# Mutating a nanobody against a bacterial cupin

The target is a bacterial cupin type-2 domain-containing protein.

Target sequence: MLSVESITSLLISNNGREPGARTNWHTHPKGQVLLVLEGEGWYQEKGKTAQAIKKGDVVNIPDNVEHWHGASADHGLVHVAISNYQGEENVTWLSPVTEEEYDSVH

Starting nanobody, numbered sequentially along the chain: QVQLVETGGGLVQAGGSLRLSCATSGFLSENYVLGWYRQAPGKERELVASISRGGKTKYADSVKGRFTISRDNAKNTISLEMNSLKPDDTAVYYCNIGDYYGYVTDNWGQGTQVTVSS

Backbone model:
Amino acid sequence: MLSVESITSLLISNNGREPGARTNWHTHPKGQVLLVLEGEGWYQEKGKTAQAIKKGDVVNIPDNVEHWHGASADHGLVHVAISNYQGEENVTWLSPVTEEEYDSVH
Amino acid sequence: QVQLVETGGGLVQAGGSLRLSCATSGFLSENYVLGWYRQAPGKERELVASISRGGKTKYADSVKGRFTISRDNAKNTISLEMNSLKPDDTAVYYCNIGDYYGYVTDNWGQGTQVTVSS
């Protein structure tokens, strides 16, 4: 069962990401949902094994969980992201994902 | 596309202070989160400090208590006050912006060199 908290803003974007592109580590105070439209990539929570993601996948990211996501080394990734605000806050950026961290998800 | 220009670097003795400034041109969305990064020779770029739209700050452990990030939305500027500088703080300093998905722009500026002598 997918649980989606209330949506106070909907950001639909054509987020075609080139192979190897990835976010910083970050958190969302009111969570995030990713809808993978095309391609393949990775989702990883801090301290856990990375999860492969591909077209048709839905990722439900809990409040304040440190994570990153991005395209695979070989293919791009297109996704929608839906985030809710807590006041004026919807994201906190942390450190970049290092090459070593990115390479380790294979 | 937002343009980013870093200024305020220089040579300073250990224990000294510097103030970095990041000027932006173009439209800066209220949803952008802004940060300072640094890269020493032979090392990967690391996040030094970030500030959210709502003013929430985060700092790398190595700079907590010594650096302060601030944001002036009226002037479209972001500053980094750097106190009690150490030789290990020597690096090229960059500002950058990101979308609320956590991706940062791939168009890094030239940066500003900070050199801390012992």
């Amino acid at each position: 069962m997918l649980s989606v908290e209330s949506i106070t803003s909907l950001l639909i974007s054509n987020n075609g990401r080139e192979p190897g592109a990835r976010t910083n580590w970050h958190t969302h105070p009111k969570g995030q949902v990713l809808l993978v439209l095309e391609g393949e990539g990775w989702y990883q929570e801090k301290g856990k094994t990375a999860q492969a993601i591909k077209k048709g996948d839905v990722v439900n990211i809990p409040d304040n969980v440190e994570h990153w996501h991005g395209a695979s080394a070989d293919h791009g990734l297109v996704h929608v992201a839906i985030s809710n605000y807590q006041g004026e806050e919807n994201v906190t950026w942390l450190s970049p994902v290092t090459e070593e961290e990115y390479d380790s998800v294979h | 596309q937002v343009q980013l220009v870093e200024t305020g670097g220089g040579l300073v003795q250990a224990g000294g202070s510097l103030r970095l400034s990041c000027a932006t041109s173009g439209f800066l969305s209220e949803n952008y989160v802004l940060g300072w990064y640094r890269q020493a020779p032979g090392k990967e770029r690391e996040l030094v400090a970030s500030i959210s739209r709502g003013g929430k700050t985060k700092y790398a452990d190595s700079v907590k208590g010594r650096f302060t990030i601030s944001r002036d939305n009226a002037k479209n500027t972001i500053s980094l006050e750097m106190n009690s500088l150490k030789p290990d703080d020597t690096a090229v300093y960059y500002c950058n912006i990101g979308d609320y998905y956590g991706y940062v722009t791939d168009n890094w500026g030239q940066g500003t060199q900070v050199t801390v002598s012992s």

Every structure and effect described here rests on a computed prediction of the interface, not on measurement.

## Round 1

What happens if the binder takes Gly98 to Phe, Tyr100 to Ser and Tyr103 to Arg, all in CDR3? Gly98 grazes target Trp93, Tyr100 rests on target Leu11 and Asn90, and Tyr103 lies against target Arg17, Arg22 and Thr23 while hydrogen-bonding to His69 and His79.

The variant ranks worse, so the starting nanobody remains the working design. No reliable pose emerges, but an arginine beside two target arginines may be repelled.

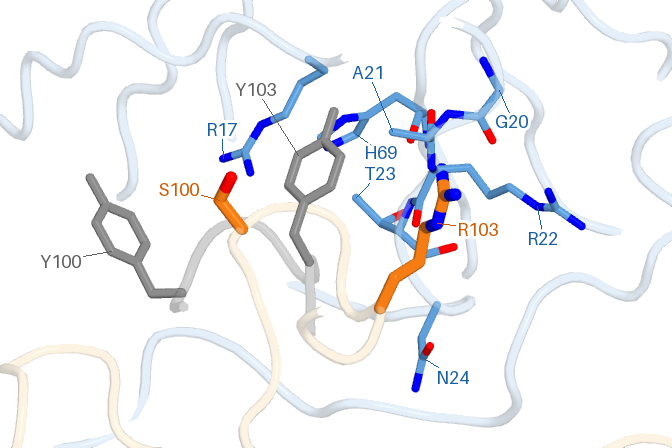
Tyr103 to Arg and Tyr100 to Ser, overlaid on the earlier pose, with old side chains gray, new ones orange and target residues, including Arg17, Arg22 and His69, blue. The close-ups each come from a single predicted structure, whose polar contacts are dashed; the text goes by what most predictions agree on, which may be fewer bonds.

## Round 2

Binder Tyr32, in CDR1, has no lasting contact with the target, so does Tyr32 to Asp matter?

Predicted affinity decreases. The variant's placement is uncertain, and the contacts do not explain the loss.

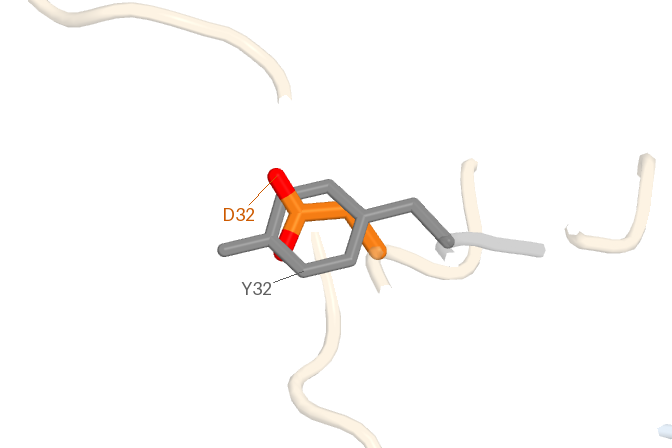
Tyr32 to Asp, with no target residue near enough to draw.

## Round 3

How do Lys56 to Arg and Tyr100 to His fare? In CDR2, Lys56 brushes target Glu89 and Thr92, while Tyr100 leans on target Leu11 and Asn90.

The pair ranks about the same and is not kept. The pose is unresolved, though retaining a positive charge and a ring may limit the effect.

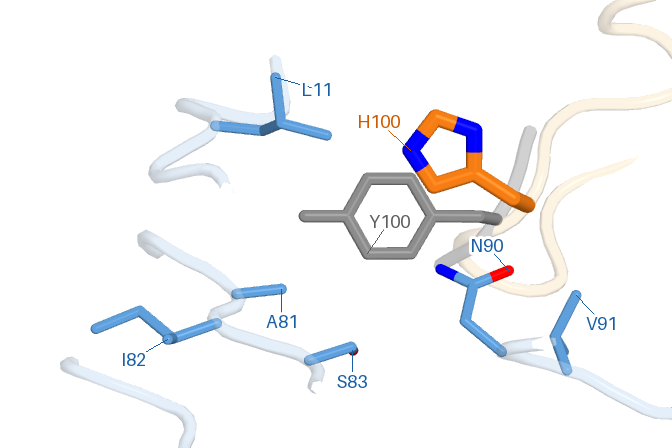
Tyr100 to His, near target Leu11, Ser83 and Asn90.

## Round 4

What about Arg53 to Tyr with Tyr103 to Asp? Arg53, in CDR2, only just reaches target Tyr85 and Glu88, and Tyr103 fills the target pocket around Arg17 and His69.

These mutations are predicted to destabilize the complex, and they give no dependable pose. An acid might complement the nearby arginines, but it probably cannot replace a ring's broad surface. The change at 53 may also contribute.

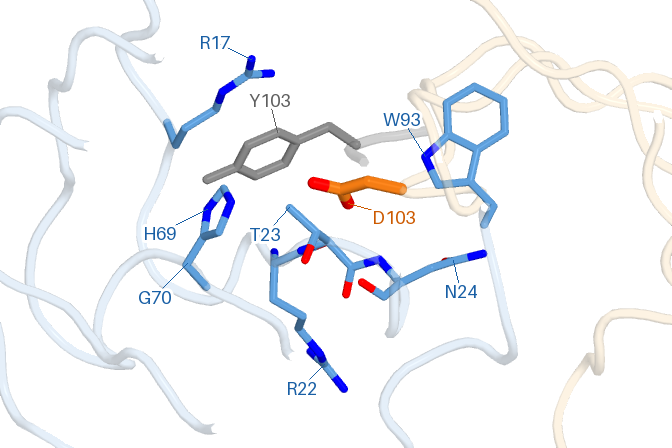
Tyr103 to Asp, superimposed on the earlier pose among target Arg17, Arg22 and His69.

## Round 5

What follows from Tyr101 to Asn, Tyr103 to Trp and Val104 to Pro in CDR3? Tyr101 contacts target Leu11, Asn15 and Ala81, with hydrogen bonds to Ser13 and, through its backbone, His26. Tyr103 occupies its pocket, and Val104 skims target Asn24.

Predicted affinity is essentially unchanged, and the working design stays. Binder Asn101 keeps the target His26 and Ala81 contacts and bonds to Gln32. Trp103 reaches target Ala21 and Gly70 but lacks the tyrosine's hydrogen bonds, and Pro104 meets target Trp93. Gains and losses may cancel.

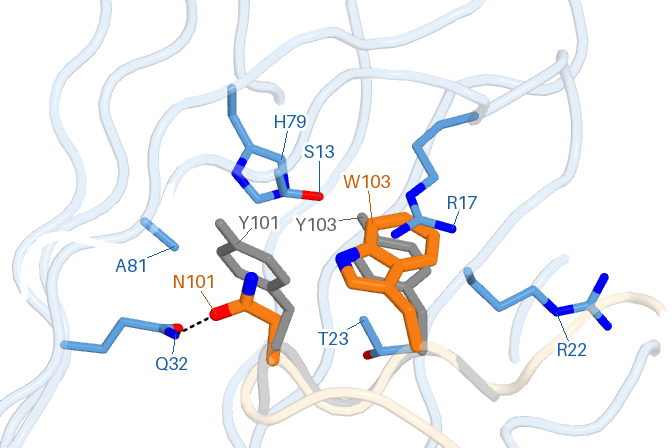
Tyr103 to Trp and Tyr101 to Asn, with target Arg17, Arg22, Gln32 and Ala81.

## Round 6

Binder Gly102 makes a backbone-to-backbone hydrogen bond with target Asn24. What does Gly102 to Ser do?

It ranks worse and cannot be placed with confidence. The loop may need glycine's small size here, or backbone angles that other residues adopt less easily.

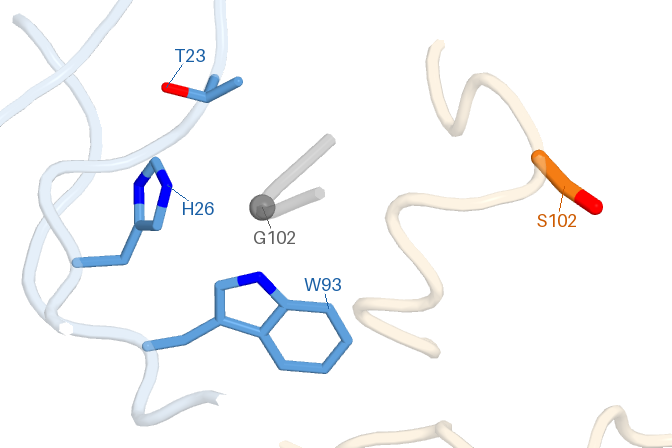
Gly102 to Ser, set on the earlier pose beside target Thr23, His26 and Trp93.

## Round 7

What if Tyr32 to Asp, Tyr100 to Gly and Tyr103 to Trp come together? Tyr32 has no stable partner, Tyr100 touches target Leu11 and Asn90, and Tyr103 bonds to target His69 and His79.

Predicted affinity increases, and all three enter the working design. Gly100 bonds through its backbone to target Asn90, and Trp103 spreads across the target pocket, adding Ala21. Binder Asp99 and Tyr101 gain hydrogen bonds to target Trp93 and Ser9, respectively.

A flexible loop carrying a larger ring may seat more closely. Asp32 still lacks a steady contact and ranks worse alone, which points toward the CDR3 pair without separating their effects.

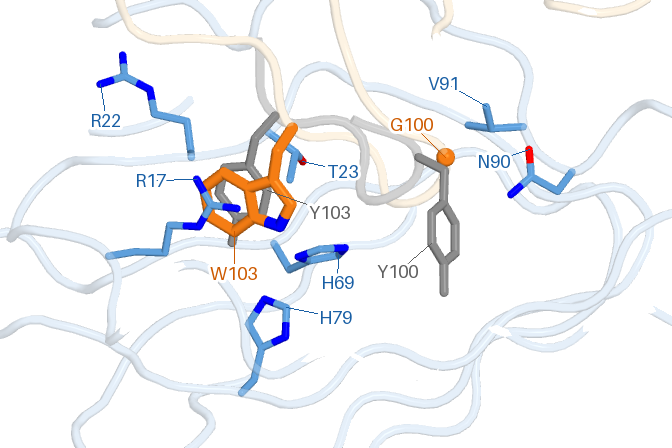
Tyr103 to Trp and Tyr100 to Gly, with target Arg17, His69, His79 and Asn90.

## Round 8

How does the complex respond to Gly98 to Lys and Tyr101 to Arg? Gly98 sits at the edge of target Trp93, and Tyr101 now contacts target Ser9, Leu11, His26, Ala81 and Ser83.

It ranks far worse than the working design. With no trustworthy pose, one can only infer that long, charged side chains are hard to bury here.

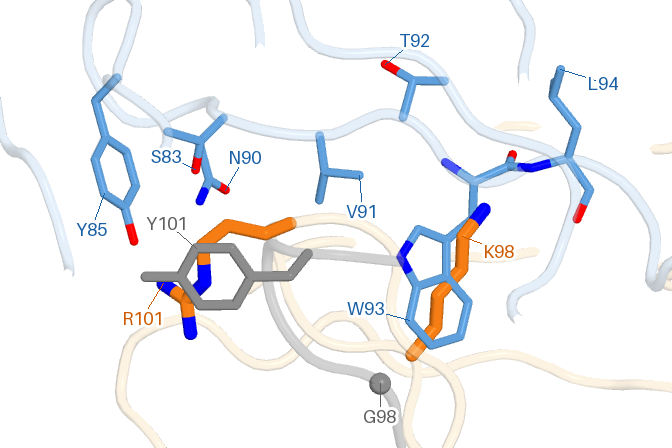
Tyr101 to Arg and Gly98 to Lys, overlaid on the earlier pose near target Ser83, Asn90 and Trp93.

## Round 9

Binder Arg53 lightly touches target Glu88, and the Gly100 backbone bonds to target Asn90. Where do Arg53 to Phe and Gly100 to Asn lead?

Predicted affinity decreases, and the pose is uncertain. Losing either loop flexibility or a positive charge near the glutamate could be responsible.

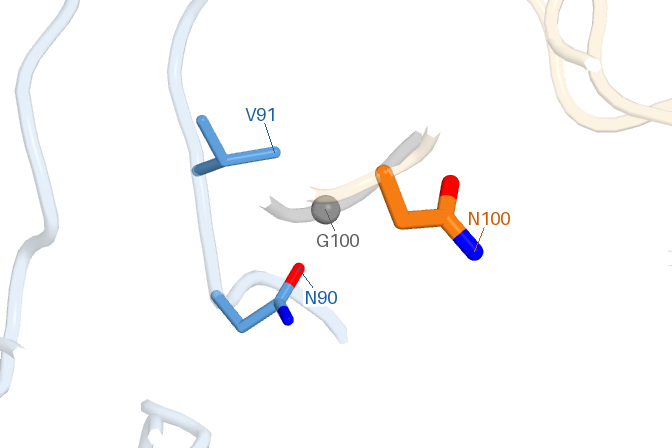
Gly100 to Asn, beside target Asn90 and Val91.

## Round 10

What comes of Ile97 to His, Trp103 to Ser and Val104 to Trp in CDR3? Ile97 grazes target Trp93, Val104 rests against it, and Trp103 fills the pocket by target Arg17.

The result ranks worse, with no clear pose. Serine probably leaves the pocket underfilled, and a tryptophan one position along does not appear to compensate.

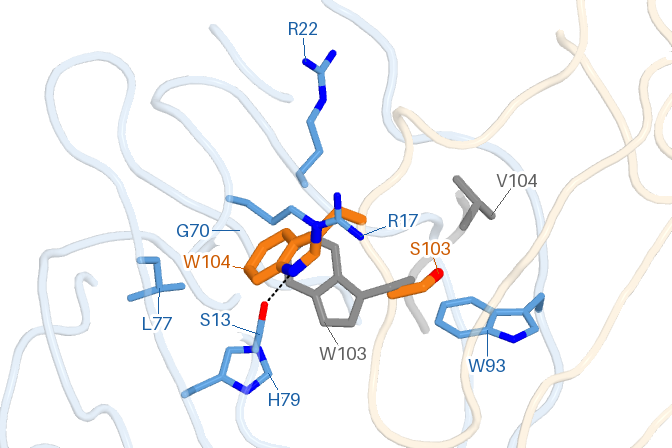
Trp103 to Ser and Val104 to Trp, with target Arg17, His79 and Trp93.

## Round 11

And Gly98 to Val with Trp103 to Tyr? Gly98 makes slight contact with target Trp93, while Trp103 lies among the target's Arg17, Arg22, His69 and His79.

Predicted affinity decreases sharply, and no pose is reliable. Tyrosine fits this pocket in the starting design, so crowding by the branched valine is a plausible cause, although the smaller ring may add to the loss.

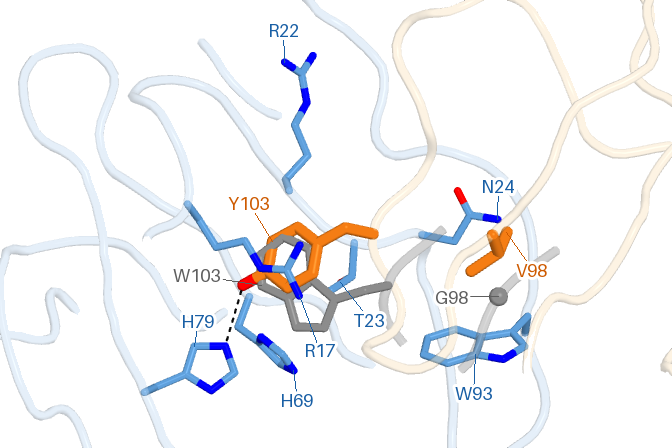
Trp103 to Tyr and Gly98 to Val, with target Arg17, His69 and Trp93.

## Round 12

Binder Val33, in CDR1, and Val104 both press on target Trp93. What is the effect of Val33 to Leu and Val104 to Ser?

Together they are predicted to destabilize the complex. The new contacts are unclear, but serine offers less nonpolar surface, and leucine may fit the ring less well.

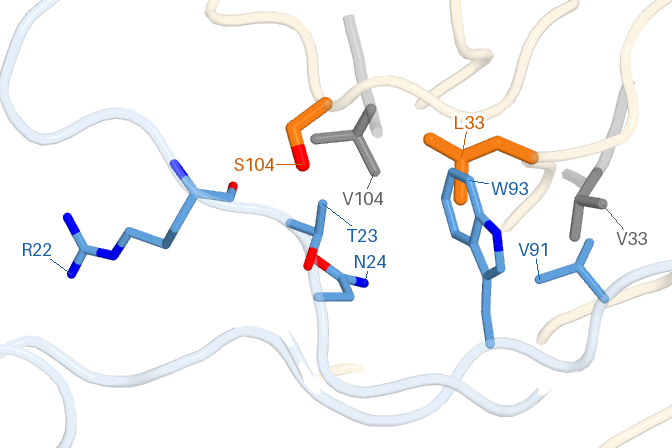
Val104 to Ser and Val33 to Leu, placed on the earlier pose near target Thr23, Val91 and Trp93.

## Round 13

What does Tyr101 to Asn do alone? The tyrosine lies against target Leu11, Ala81 and Ser83, with hydrogen bonds to Ser9 and, through its backbone, His26.

It ranks better and joins the working design. Asn101 hydrogen-bonds to target Ser13 and Gln32, and its backbone to His26 and His69, although binder Lys58 loses contact with target Leu94. A compact amide seems to suit these polar groups better than a bulky ring.

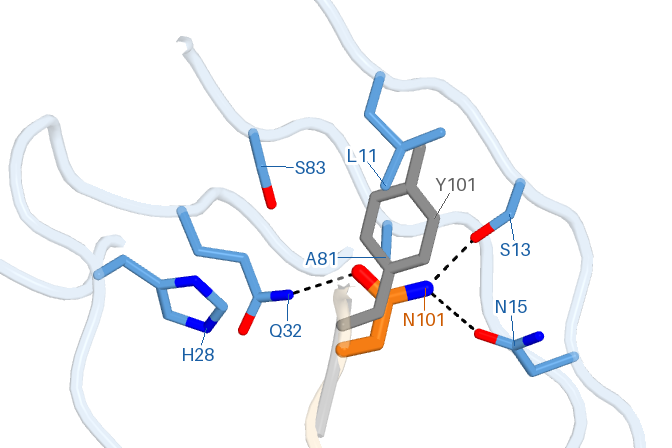
Tyr101 to Asn, among target Ser13, Asn15, Gln32 and Ala81.

## Round 14

Binder Asn96, at the base of CDR3, has only marginal contact with target Trp93. Does Asn96 to Asp make a difference?

Yes, predicted affinity decreases. Asp96 keeps the same faint contact, so the interface offers no clear explanation.

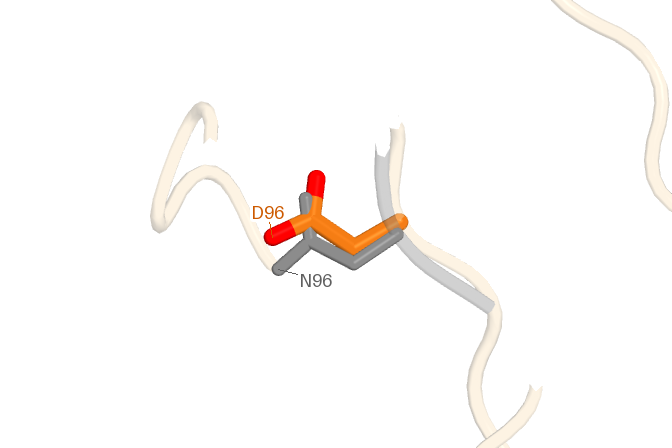
Asn96 to Asp, with no target residue within drawing range.

## Round 15

How do Asn31 to Ile and Gly102 to Leu turn out? Asn31, in CDR1, brushes target Tyr85, and Gly102 pairs with the backbone of target Asn24.

The variant ranks far worse and lacks a credible pose. Since even serine is unfavorable at 102, the larger leucine is the likelier cause.

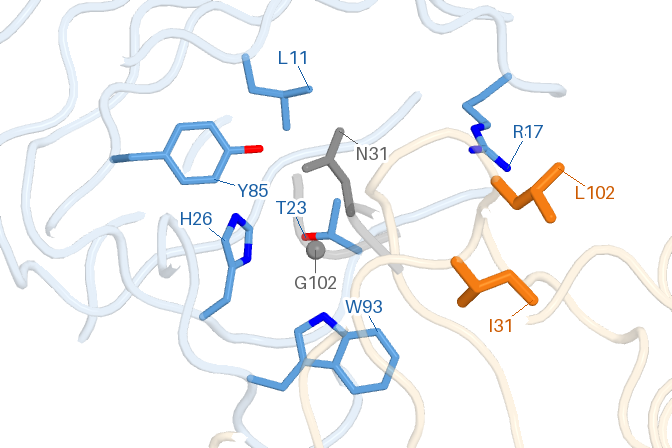
Gly102 to Leu and Asn31 to Ile, superimposed on the earlier pose with target His26, Tyr85 and Trp93.

## Round 16

What about Asn31 to Leu, Val33 to Ile and Val104 to Pro? Asn31 skims target Tyr85, and both valines contact target Trp93.

The ranking hardly moves, and none is carried forward. Leu31 has no steady partner, while Ile33 and Pro104 keep target Trp93 and add Val91 and Thr23, respectively. Preserving nonpolar contact with the ring may explain the tolerance.

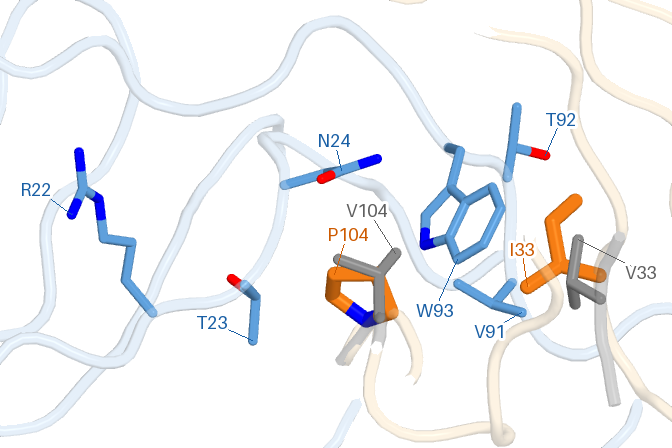
Val104 to Pro and Val33 to Ile, with target Thr23, Val91 and Trp93.

## Round 17

Binder Asn101 bonds to target Ser13, Gln32, His26 and His69, and Val104 rests on target Trp93. What happens with Asn101 to Ser and Val104 to Pro?

The pair is predicted to stabilize the complex greatly, and both enter the working design. Ser101 hydrogen-bonds to target Asn15 and, through its backbone, Gln32 and His69, while Pro104 stays on target Trp93. Binder Asp32 and Glu44 gain contacts with target Asn90 and Glu99, respectively, and Gly102 loses its bond to target Asn24.

A smaller side chain and a stiffer backbone may together reseat the loop. Proline also appears in two neutral combinations, but neither mutation is tested alone.

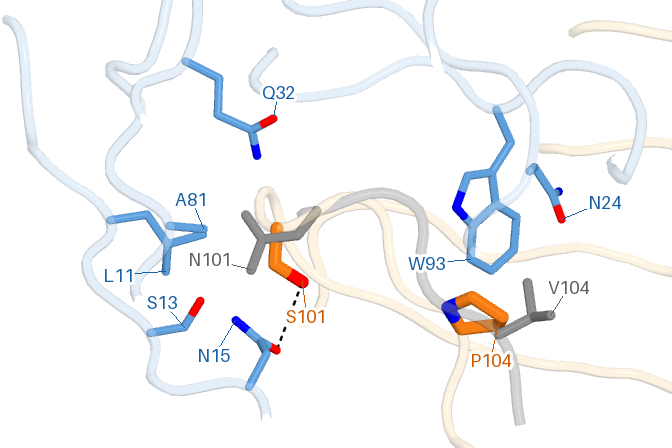
Asn101 to Ser and Val104 to Pro, with target Asn15, Gln32 and Trp93.

## Round 18

In CDR2, the Gly54 backbone hydrogen-bonds to target Glu89. What does Gly54 to Asn bring?

Predicted affinity decreases steeply. Asn54 only grazes target Glu88 and Glu89. Binder Lys56 gains a salt bridge to Glu89, but hydrogen bonds from binder Ser52, Lys56 and Gly102 to target Glu89, Thr92 and Trp93, respectively, disappear. Glycine probably allows a close approach on which these other contacts depend.

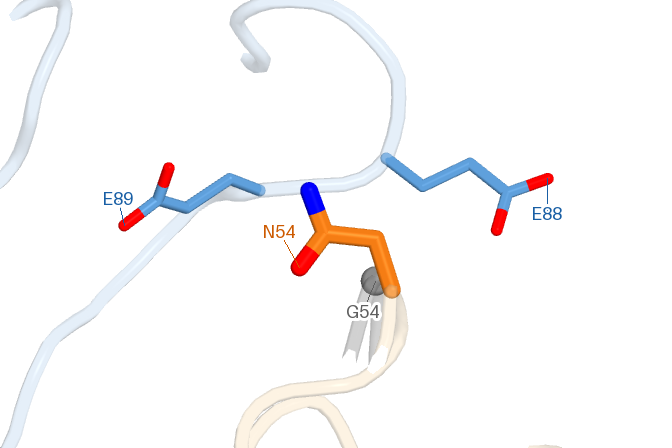
Gly54 to Asn, beside target Glu88 and Glu89.

## What the target wants from a binder

The best design overall comes from round 17 and ranks far better than the start, with a confidently predicted interface. It carries Tyr32 to Asp, Tyr100 to Gly, Tyr101 to Ser, Tyr103 to Trp and Val104 to Pro.

Final sequence: QVQLVETGGGLVQAGGSLRLSCATSGFLSENDVLGWYRQAPGKERELVASISRGGKTKYADSVKGRFTISRDNAKNTISLEMNSLKPDDTAVYYCNIGDGSGWPTDNWGQGTQVTVSS

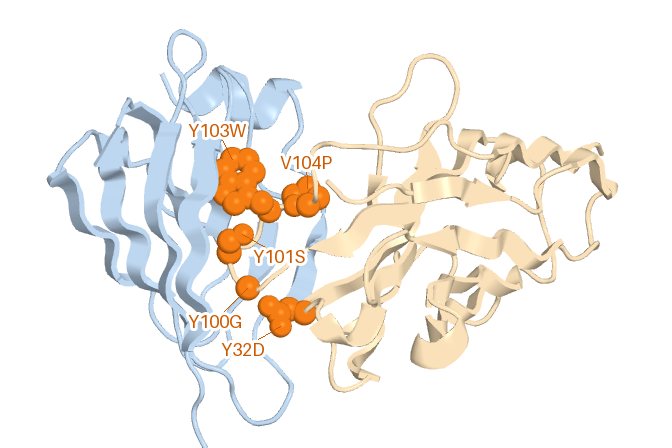
The whole final complex, with the target pale blue, the binder pale orange and side chains that differ from the start as orange spheres.

The predictions favor a CDR3 in which small residues lead into one large ring. That means glycine at 100 and 102, a small polar residue at 101 for target Asn15 and Gln32, and tryptophan at 103 for the target pocket lined by Arg17, Arg22, His69 and His79.

They also favor compact nonpolar side chains against target Trp93, with valine or isoleucine at binder position 33 and proline at 104, supported by framework Tyr37 and Leu47. Binder Ser52 and Gly54 hold target Glu89 through hydrogen bonds, and binder Asp32 ends up bonding to target Tyr85.

Single mutations argue against replacing binder Gly54 or Gly102, or putting aspartate at 96. Combined mutations argue, less directly, against bulk at 98, arginine at 101, a small or charged residue at 103, and serine or tryptophan at 104.